Scientist: The surface this antibody Fv covers is mostly helical, a mix of charged, polar and hydrophobic side chains on a FliG C-terminal domain-containing protein from Pseudomonadota.

The target sequence is KLAPLPENLVDVDDRSIQRLLQEVDSESLLIALKGAEQPLREKFLRNMSQRAADILRDDLANRGPVRLSQVENEQKAILLIVRRLAETGEMVIGSGEDTYV

The starting design is VH: EVQLVESGGGLVKPGGSLRLSCAASGFTFGQSSMHWVRQAPGKGLEWVSSIRGRTGKTYYADSVKGRFTISRDNSGNSLFLQMNSLRVEDTAVYYCARELNDKYYYLGGYLLDNWGQGTLVTVSS VL: QSVLTQTPSASGTPGQRVTISCSGSRSNIGRFAVYWFQQFPGAAPQLLIYRNNERPSGVPARFSGSKSDTSASLAISGLRSEDEAHYYCAADDNSLGDAVFGGGTKVTVL

Co-folded model of the target and the binder:
Amino acid sequence: KLAPLPENLVDVDDRSIQRLLQEVDSESLLIALKGAEQPLREKFLRNMSQRAADILRDDLANRGPVRLSQVENEQKAILLIVRRLAETGEMVIGSGEDTYV
Amino acid sequence: EVQLVESGGGLVKPGGSLRLSCAASGFTFGQSSMHWVRQAPGKGLEWVSSIRGRTGKTYYADSVKGRFTISRDNSGNSLFLQMNSLRVEDTAVYYCARELNDKYYYLGGYLLDNWGQGTLVTVSS
Amino acid sequence: QSVLTQTPSASGTPGQRVTISCSGSRSNIGRFAVYWFQQFPGAAPQLLIYRNNERPSGVPARFSGSKSDTSASLAISGLRSEDEAHYYCAADDNSLGDAVFGGGTKVTVL
Repeated sequence: KLAPLPENLVDVDDRSIQRLLQEVDSESLLIALKGAEQPLREKFLRNMSQRAADILRDDLANRGPVRLSQVENEQKAILLIVRRLAETGEMVIGSGEDTYV
Repeated sequence: EVQLVESGGGLVKPGGSLRLSCAASGFTFGQSSMHWVRQAPGKGLEWVSSIRGRTGKTYYADSVKGRFTISRDNSGNSLFLQMNSLRVEDTAVYYCARELNDKYYYLGGYLLDNWGQGTLVTVSS
Repeated sequence: QSVLTQTPSASGTPGQRVTISCSGSRSNIGRFAVYWFQQFPGAAPQLLIYRNNERPSGVPARFSGSKSDTSASLAISGLRSEDEAHYYCAADDNSLGDAVFGGGTKVTVL
């Protein structure tokens, strides 16, 4: 069972989020973040350039409704990327065990 | 084939104004973010301004904010840069450039895959 | 003064490998993707490398990019006379709120 994007990504260091952003396509990120709470959205936004963050904020505000199944699929895709990056040491997950789902 | 042709450069005195144009062809202009990048003689590249394709939102380098205005006419496939209160340090070749729309556009906006040949702006007494 | 520091020049003979460095900081290269542009004399820049190591269609495989920590490199293997040009790195910069270019590297083919 795959959970939505875990809110404990908020606790992952900024460098790891920056590395993740290099691997996630923008449409997947947009749809996944439509289903995320505001603290997680802000975590991604503060790790973007000022212009990129402005674009994502606009897209989040203007994107119409998205099916829950599509949100879940994109969040799952991002979690697979997180797992891969963690396994290769390119991303540091788990300032605690409850960071992993 | 993507083509971008700048025009409107010339010699102007400090404090003066110029309007640059960029005629675009070979792609869906209205959906592409567009940029102005300049290069002072013998120097490197400096980003100046951009305008987003879908929303028309504009962005400026601090060095030109308040003096330059980027705009576009999507029906006429044209990009513009209105330059006011020109200074000697604005002397440069001005390029218009198309931003490639790829899958990773939240990573930053320097996918400038097509550039015009540039138009020279000289600001001198 | 460029925010990104490039070696000012590099040279090689045909067939050699030439490497161009681009040094930045945690506010730019350490956070964001690196791009490379090639500029022939009298011509506009052209995109050479995007997203650190990707090549646009038409750019030969002998051009390769990499980055480590706050530095990036462009390598030209099998150097050819037509590679003589200026090469610029670029990245977004979080502290400046906009994008920055390196000062450029002139590659000379001997």

Colleague: All structures and binding effects we discuss are computed predictions, not measurements. HC and LC are the binder's heavy and light chains, numbered sequentially along each. Every mutant is built on and compared with the reference, the best design so far.

Scientist: What happens with HC p.Lys57Tyr, HC p.Gly109Tyr and LC p.Arg51Asp together?

Colleague: HC Lys57 forms a salt bridge with target Asp58, HC Gly109 grazes target Arg51, and LC Arg51 hydrogen-bonds to the backbone of target Gln22. Predicted binding is reduced. The mutant has no reliable docked arrangement, so I can't describe new contacts or single out an edit.

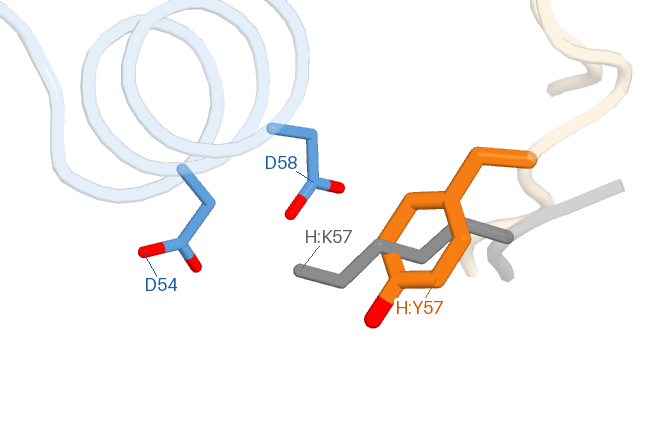
HC p.Lys57Tyr near target Asp54 and Asp58, with the old side chain gray, the new one orange and target residues blue. Throughout, dashed lines are the polar contacts of just the one model drawn; only those that persist from model to model count as bonds in the text.

Scientist: And LC p.Asn52Ile, in CDR-L2?

Colleague: The asparagine has no consistent target contact. Predicted binding is essentially unchanged, so the reference stays. Isoleucine only brushes target Gln22, probably too lightly to matter.

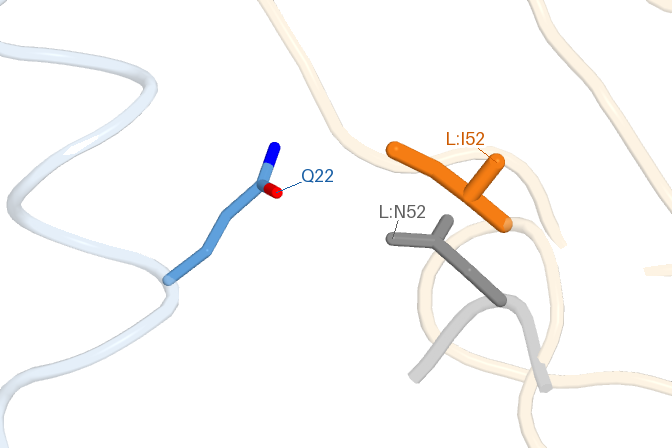
LC p.Asn52Ile beside target Gln22.

Scientist: What about HC p.Arg54Tyr, in CDR-H2?

Colleague: This arginine also lacks a steady partner on the target. Predicted affinity stays about level, and the edit is left behind. Tyrosine finds no partner either, which may explain the indifference.

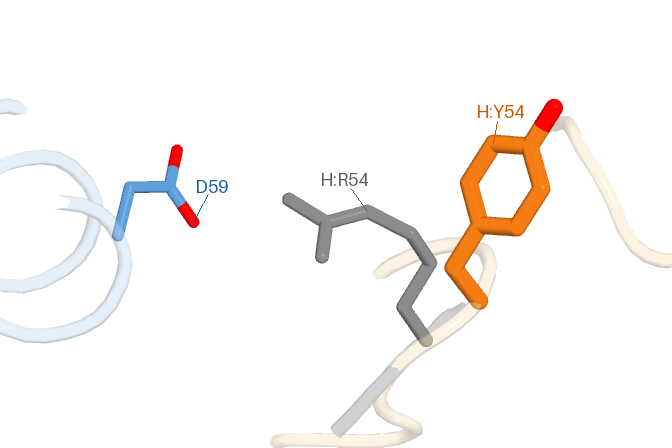
HC p.Arg54Tyr with target Asp59.

Scientist: How does HC p.Tyr105Leu fare in CDR-H3?

Colleague: Tyr105 lies against target Ser26 and Ile55, and its backbone hydrogen-bonds to Ser26. Predicted binding is about the same, so tyrosine stays. Leucine keeps the backbone bond and the Ile55 packing, suggesting that an aliphatic side chain can stand in for the ring.

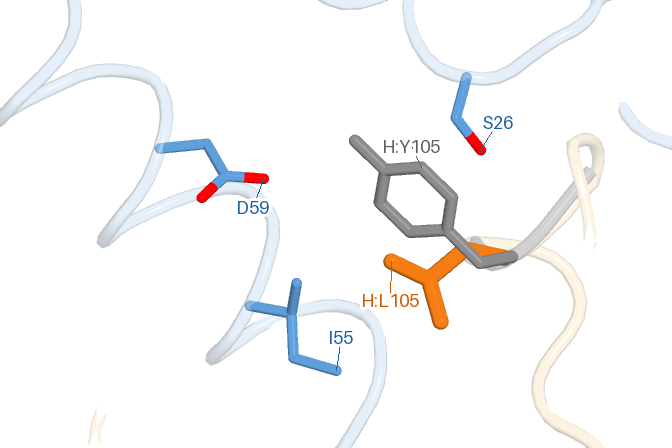
HC p.Tyr105Leu with target Ser26, Ile55 and Asp59.

Scientist: And next door, HC p.Tyr106Lys?

Colleague: Tyr106 rests against target Ser26, Met48, Ile55 and Leu56, and hydrogen-bonds to Asp59 and, through its backbone, Ser26. Predicted affinity is lower. Lysine reaches instead for the backbone of target Leu21 and Val24, packing on those and Met48. A flexible, charged chain probably covers the hydrophobic patch less well than a ring.

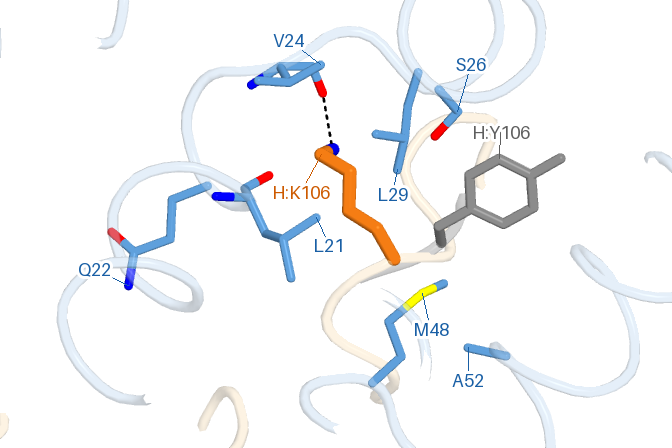
HC p.Tyr106Lys among target Leu21, Gln22, Val24, Ser26, Leu29, Met48 and Ala52.

Scientist: What comes of combining HC p.Tyr104Arg, LC p.Gly30Asp and LC p.Arg31Gln?

Colleague: HC Tyr104 lies along target Glu23, Val24 and Asp25. In CDR-L1, Gly30 skims target Gln18, and Arg31 skims target Gln18 and Arg46. Predicted binding is improved, and this mutant becomes the reference.

HC Arg104 still packs on Glu23 and Val24, adding a salt bridge to Asp25 and hydrogen bonds to the target backbone at Gln22 and Glu23. LC Asp30 pairs with target Arg15, and LC Gln31 settles against Gln18. Better charge matching is a plausible reason, though no edit can take the credit alone.

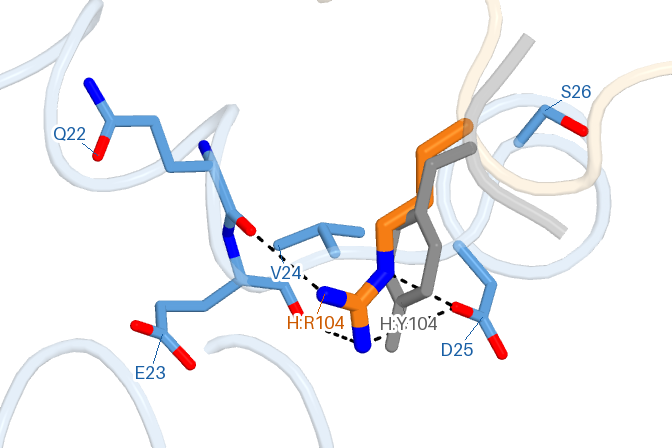
HC p.Tyr104Arg along target Gln22, Glu23, Val24, Asp25 and Ser26.

Scientist: On that reference, what does HC p.Tyr106Asn do?

Colleague: Here the tyrosine sits against target Ser26, Leu29, Met48 and Leu56. Predicted affinity decreases. Asparagine packs only on target Leu21, while HC Tyr105 takes over Leu29, Met48 and Leu56, and HC Arg104 loses contacts, including its bridge to Asp25. A small polar residue apparently leaves the patch uncovered, and the loop rearranges at a cost.

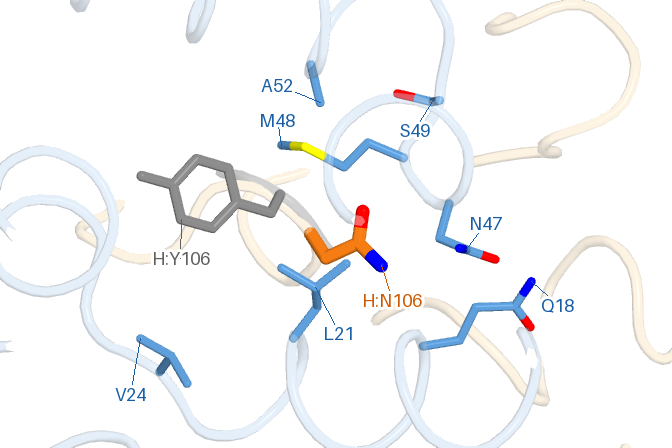
HC p.Tyr106Asn with target Gln18, Leu21, Val24, Asn47, Met48, Ser49 and Ala52.

Scientist: What about HC p.Tyr105Trp?

Colleague: Tyr105 now hydrogen-bonds to target Asp59 as well as packing on Ser26 and Ile55. The edit is computed to be unfavorable. Tryptophan keeps the packing and makes a backbone bond to Ser26, but the Asp59 bond goes, and HC Arg104 loses hold of target Val24 and the Glu23 backbone. The bulkier ring may nudge the loop out of place.

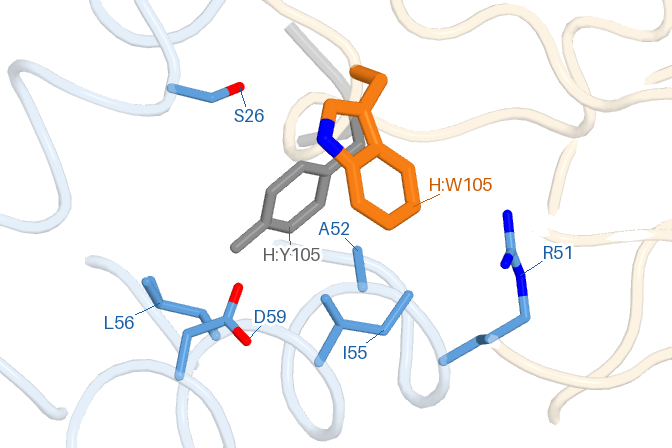
HC p.Tyr105Trp with target Ser26, Arg51, Ala52, Ile55, Leu56 and Asp59.

Scientist: And further along CDR-H3, HC p.Tyr110Thr?

Colleague: Tyr110 leans on target Arg51. With threonine, predicted binding is reduced. It makes no lasting target contact, and although HC Tyr106 gains packing on Ile55, that doesn't compensate. An aromatic face suits an arginine side chain, and threonine is probably too short to replace it.

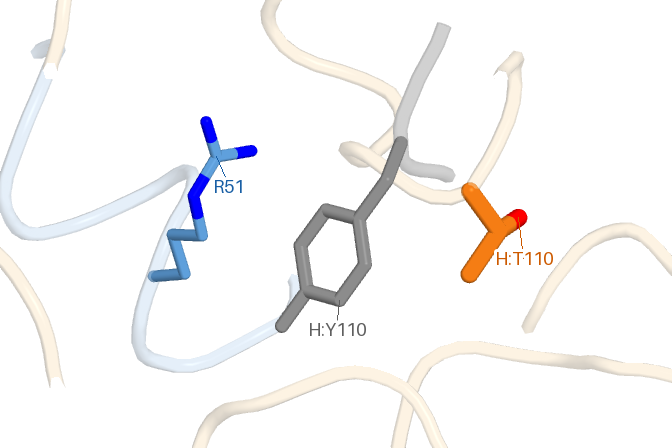
HC p.Tyr110Thr beside target Arg51.

Scientist: How about HC p.Tyr105Ser?

Colleague: Again we start from packing on target Ser26 and Ile55 and a hydrogen bond to Asp59. This mutant is inferior by the score. Serine offers only a backbone bond to Ser26. Nearby contacts shuffle: HC Tyr106 picks up Ile55, while HC Arg54 loses the bridge to Asp59 that it makes in this reference. Taken with leucine and tryptophan, this suggests a need for moderate hydrophobic bulk, though leucine was compared with the earlier reference.

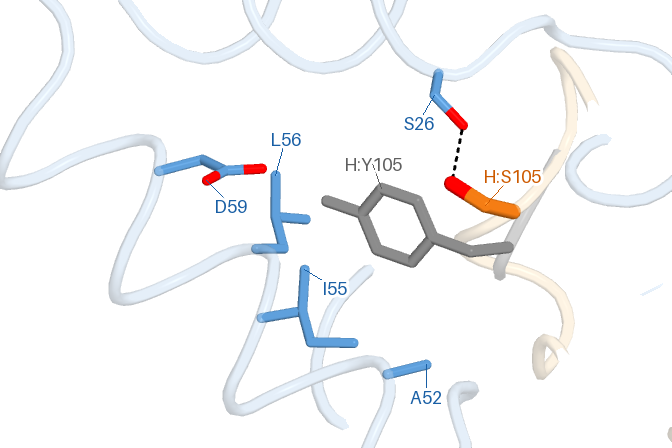
HC p.Tyr105Ser with target Ser26, Ala52, Ile55, Leu56 and Asp59.

Scientist: What does LC p.Gly97Phe do in CDR-L3?

Colleague: The glycine makes only glancing contact with target Gln50. Predicted affinity hardly moves, and the reference stands. Phenylalanine packs on target Gln50 and Arg51, and HC Tyr59 on Asp54, but HC Tyr105 loses its bond to Asp59. Gains and losses may cancel.

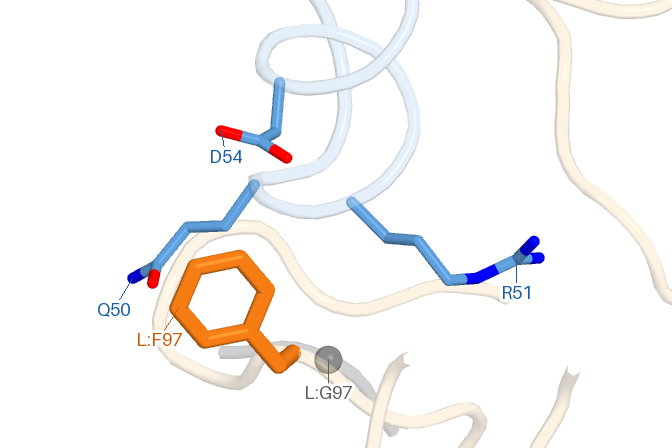
LC p.Gly97Phe with target Gln50, Arg51 and Asp54.

Scientist: And HC p.Ser33Tyr, in CDR-H1?

Colleague: The serine just reaches target Arg51. Predicted affinity is lower for the mutant. Tyrosine merely grazes target Arg51 and Ile55, while HC Arg104 comes off Val24 and HC Tyr106 off Leu29. The added bulk seems to disturb CDR-H3 without making a firm contact of its own.

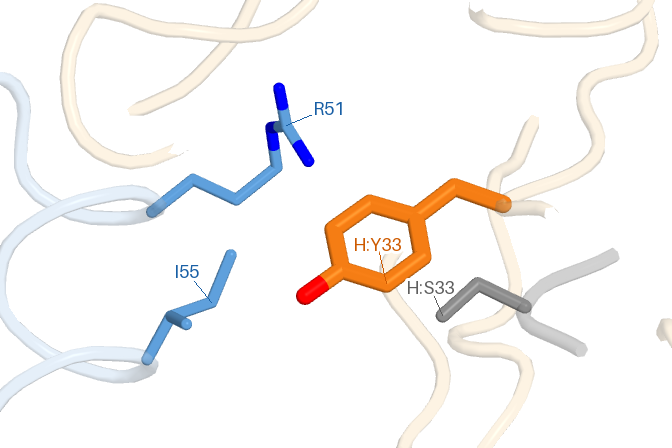
HC p.Ser33Tyr near target Arg51 and Ile55.

Scientist: What about LC p.Ala33Val, in CDR-L1?

Colleague: The alanine has no regular contact with the target. Predicted affinity increases, and valine joins the reference. It packs against target Gln22, so the extra methyl groups likely fill a small gap. Meanwhile HC Tyr106 trades Leu29 for Ile55, and HC Tyr105 loses its Asp59 bond, which therefore looks dispensable.

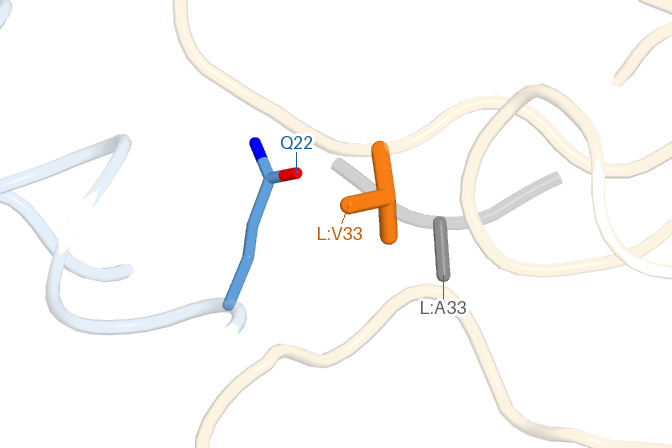
LC p.Ala33Val beside target Gln22.

Scientist: How does HC p.Tyr106Arg turn out?

Colleague: In this reference, tyrosine covers target Ser26, Met48, Ile55 and Leu56, with hydrogen bonds to Ser26 and Asp59. Predicted binding is sharply reduced. Arginine is left with a faint touch on target Ala52, HC Arg104 loses its bonds to the target backbone, and HC Tyr59 its bond to Asp54. As with lysine and asparagine, a strongly polar side chain seems unable to anchor the loop on this hydrophobic patch.

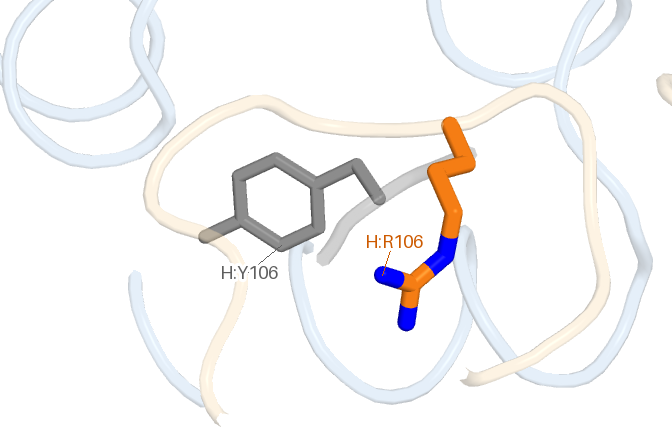
HC p.Tyr106Arg, with the old binder laid onto the new pose and no target residue close enough to draw.

Scientist: And LC p.Phe32Val, in CDR-L1?

Colleague: Phe32 lies against target Met48 and Ser49. Predicted affinity is much lower. Valine makes no steady contact, and HC Tyr59 loses its packing on target Arg51, although LC Asn94 comes to rest on Ser49. Hydrophobicity alone seems insufficient, with the ring's reach and breadth probably needed.

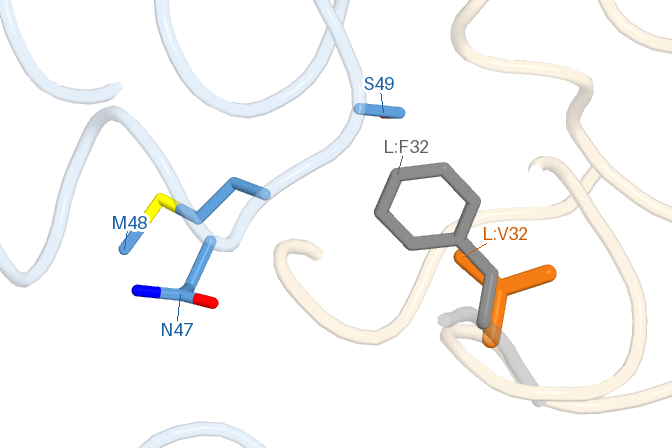
LC p.Phe32Val with target Asn47, Met48 and Ser49.

Scientist: What happens with HC p.Leu107Ser, in CDR-H3?

Colleague: The leucine packs against target Leu21 and Gln22. The edit is computed to be favorable and is carried forward. Serine keeps only Gln22, but HC Arg104 gains a salt bridge to target Glu23, HC Tyr106 regains Leu29, and LC Arg51 packs on Gln22. The smaller residue may let its neighbors settle closer.

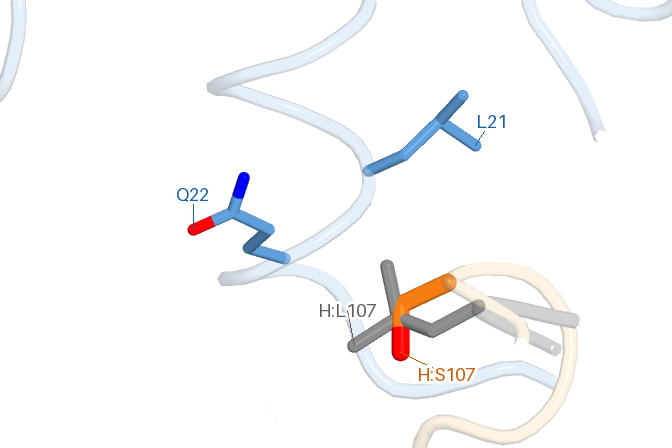
HC p.Leu107Ser with target Leu21 and Gln22.

Scientist: Which design is best overall?

Colleague: That last mutant, which carries HC p.Tyr104Arg, HC p.Leu107Ser, LC p.Gly30Asp, LC p.Arg31Gln and LC p.Ala33Val. Its predicted binding is greatly improved over the start, and its interface is modelled with confidence.

Its sequence is VH: EVQLVESGGGLVKPGGSLRLSCAASGFTFGQSSMHWVRQAPGKGLEWVSSIRGRTGKTYYADSVKGRFTISRDNSGNSLFLQMNSLRVEDTAVYYCARELNDKRYYSGGYLLDNWGQGTLVTVSS VL: QSVLTQTPSASGTPGQRVTISCSGSRSNIDQFVVYWFQQFPGAAPQLLIYRNNERPSGVPARFSGSKSDTSASLAISGLRSEDEAHYYCAADDNSLGDAVFGGGTKVTVL

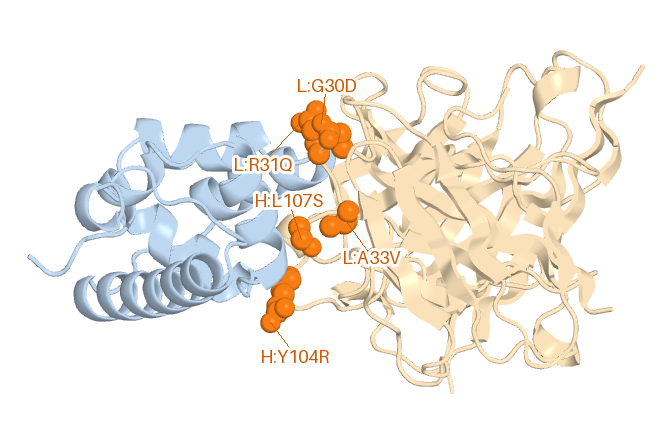
The final complex, with the target pale blue, the binder pale orange and side chains that differ from the start as orange spheres.

Scientist: So what does this target want from a binder?

Colleague: The predictions favor aromatic cover at the center: tyrosine at HC 106 over target Leu29, Met48, Ile55 and Leu56, phenylalanine at LC 32 on Met48 and Ser49, and tyrosine at HC 110 against Arg51. HC 105 suits tyrosine, and perhaps leucine, against Ile55. Around target Gln22, they favor modest side chains, valine at LC 33 and serine at HC 107.

The surrounding charges are matched in the best model. HC Lys103 and Arg104 face the acidic Glu23 to Asp25 stretch, and HC Arg52, Arg54 and Lys57 face the patch of Asp54, Asp58 and Asp59. HC Glu99 meets target Arg51, and LC Asp30 meets Arg15. These pairings are less certain individually, since most were changed only in groups or not at all, and HC 54 tolerates tyrosine in the starting design.

The predictions argue against charged or small polar residues at HC 106, shrinking LC 32 or HC 110, serine or tryptophan at HC 105, and a bulky ring at HC 33.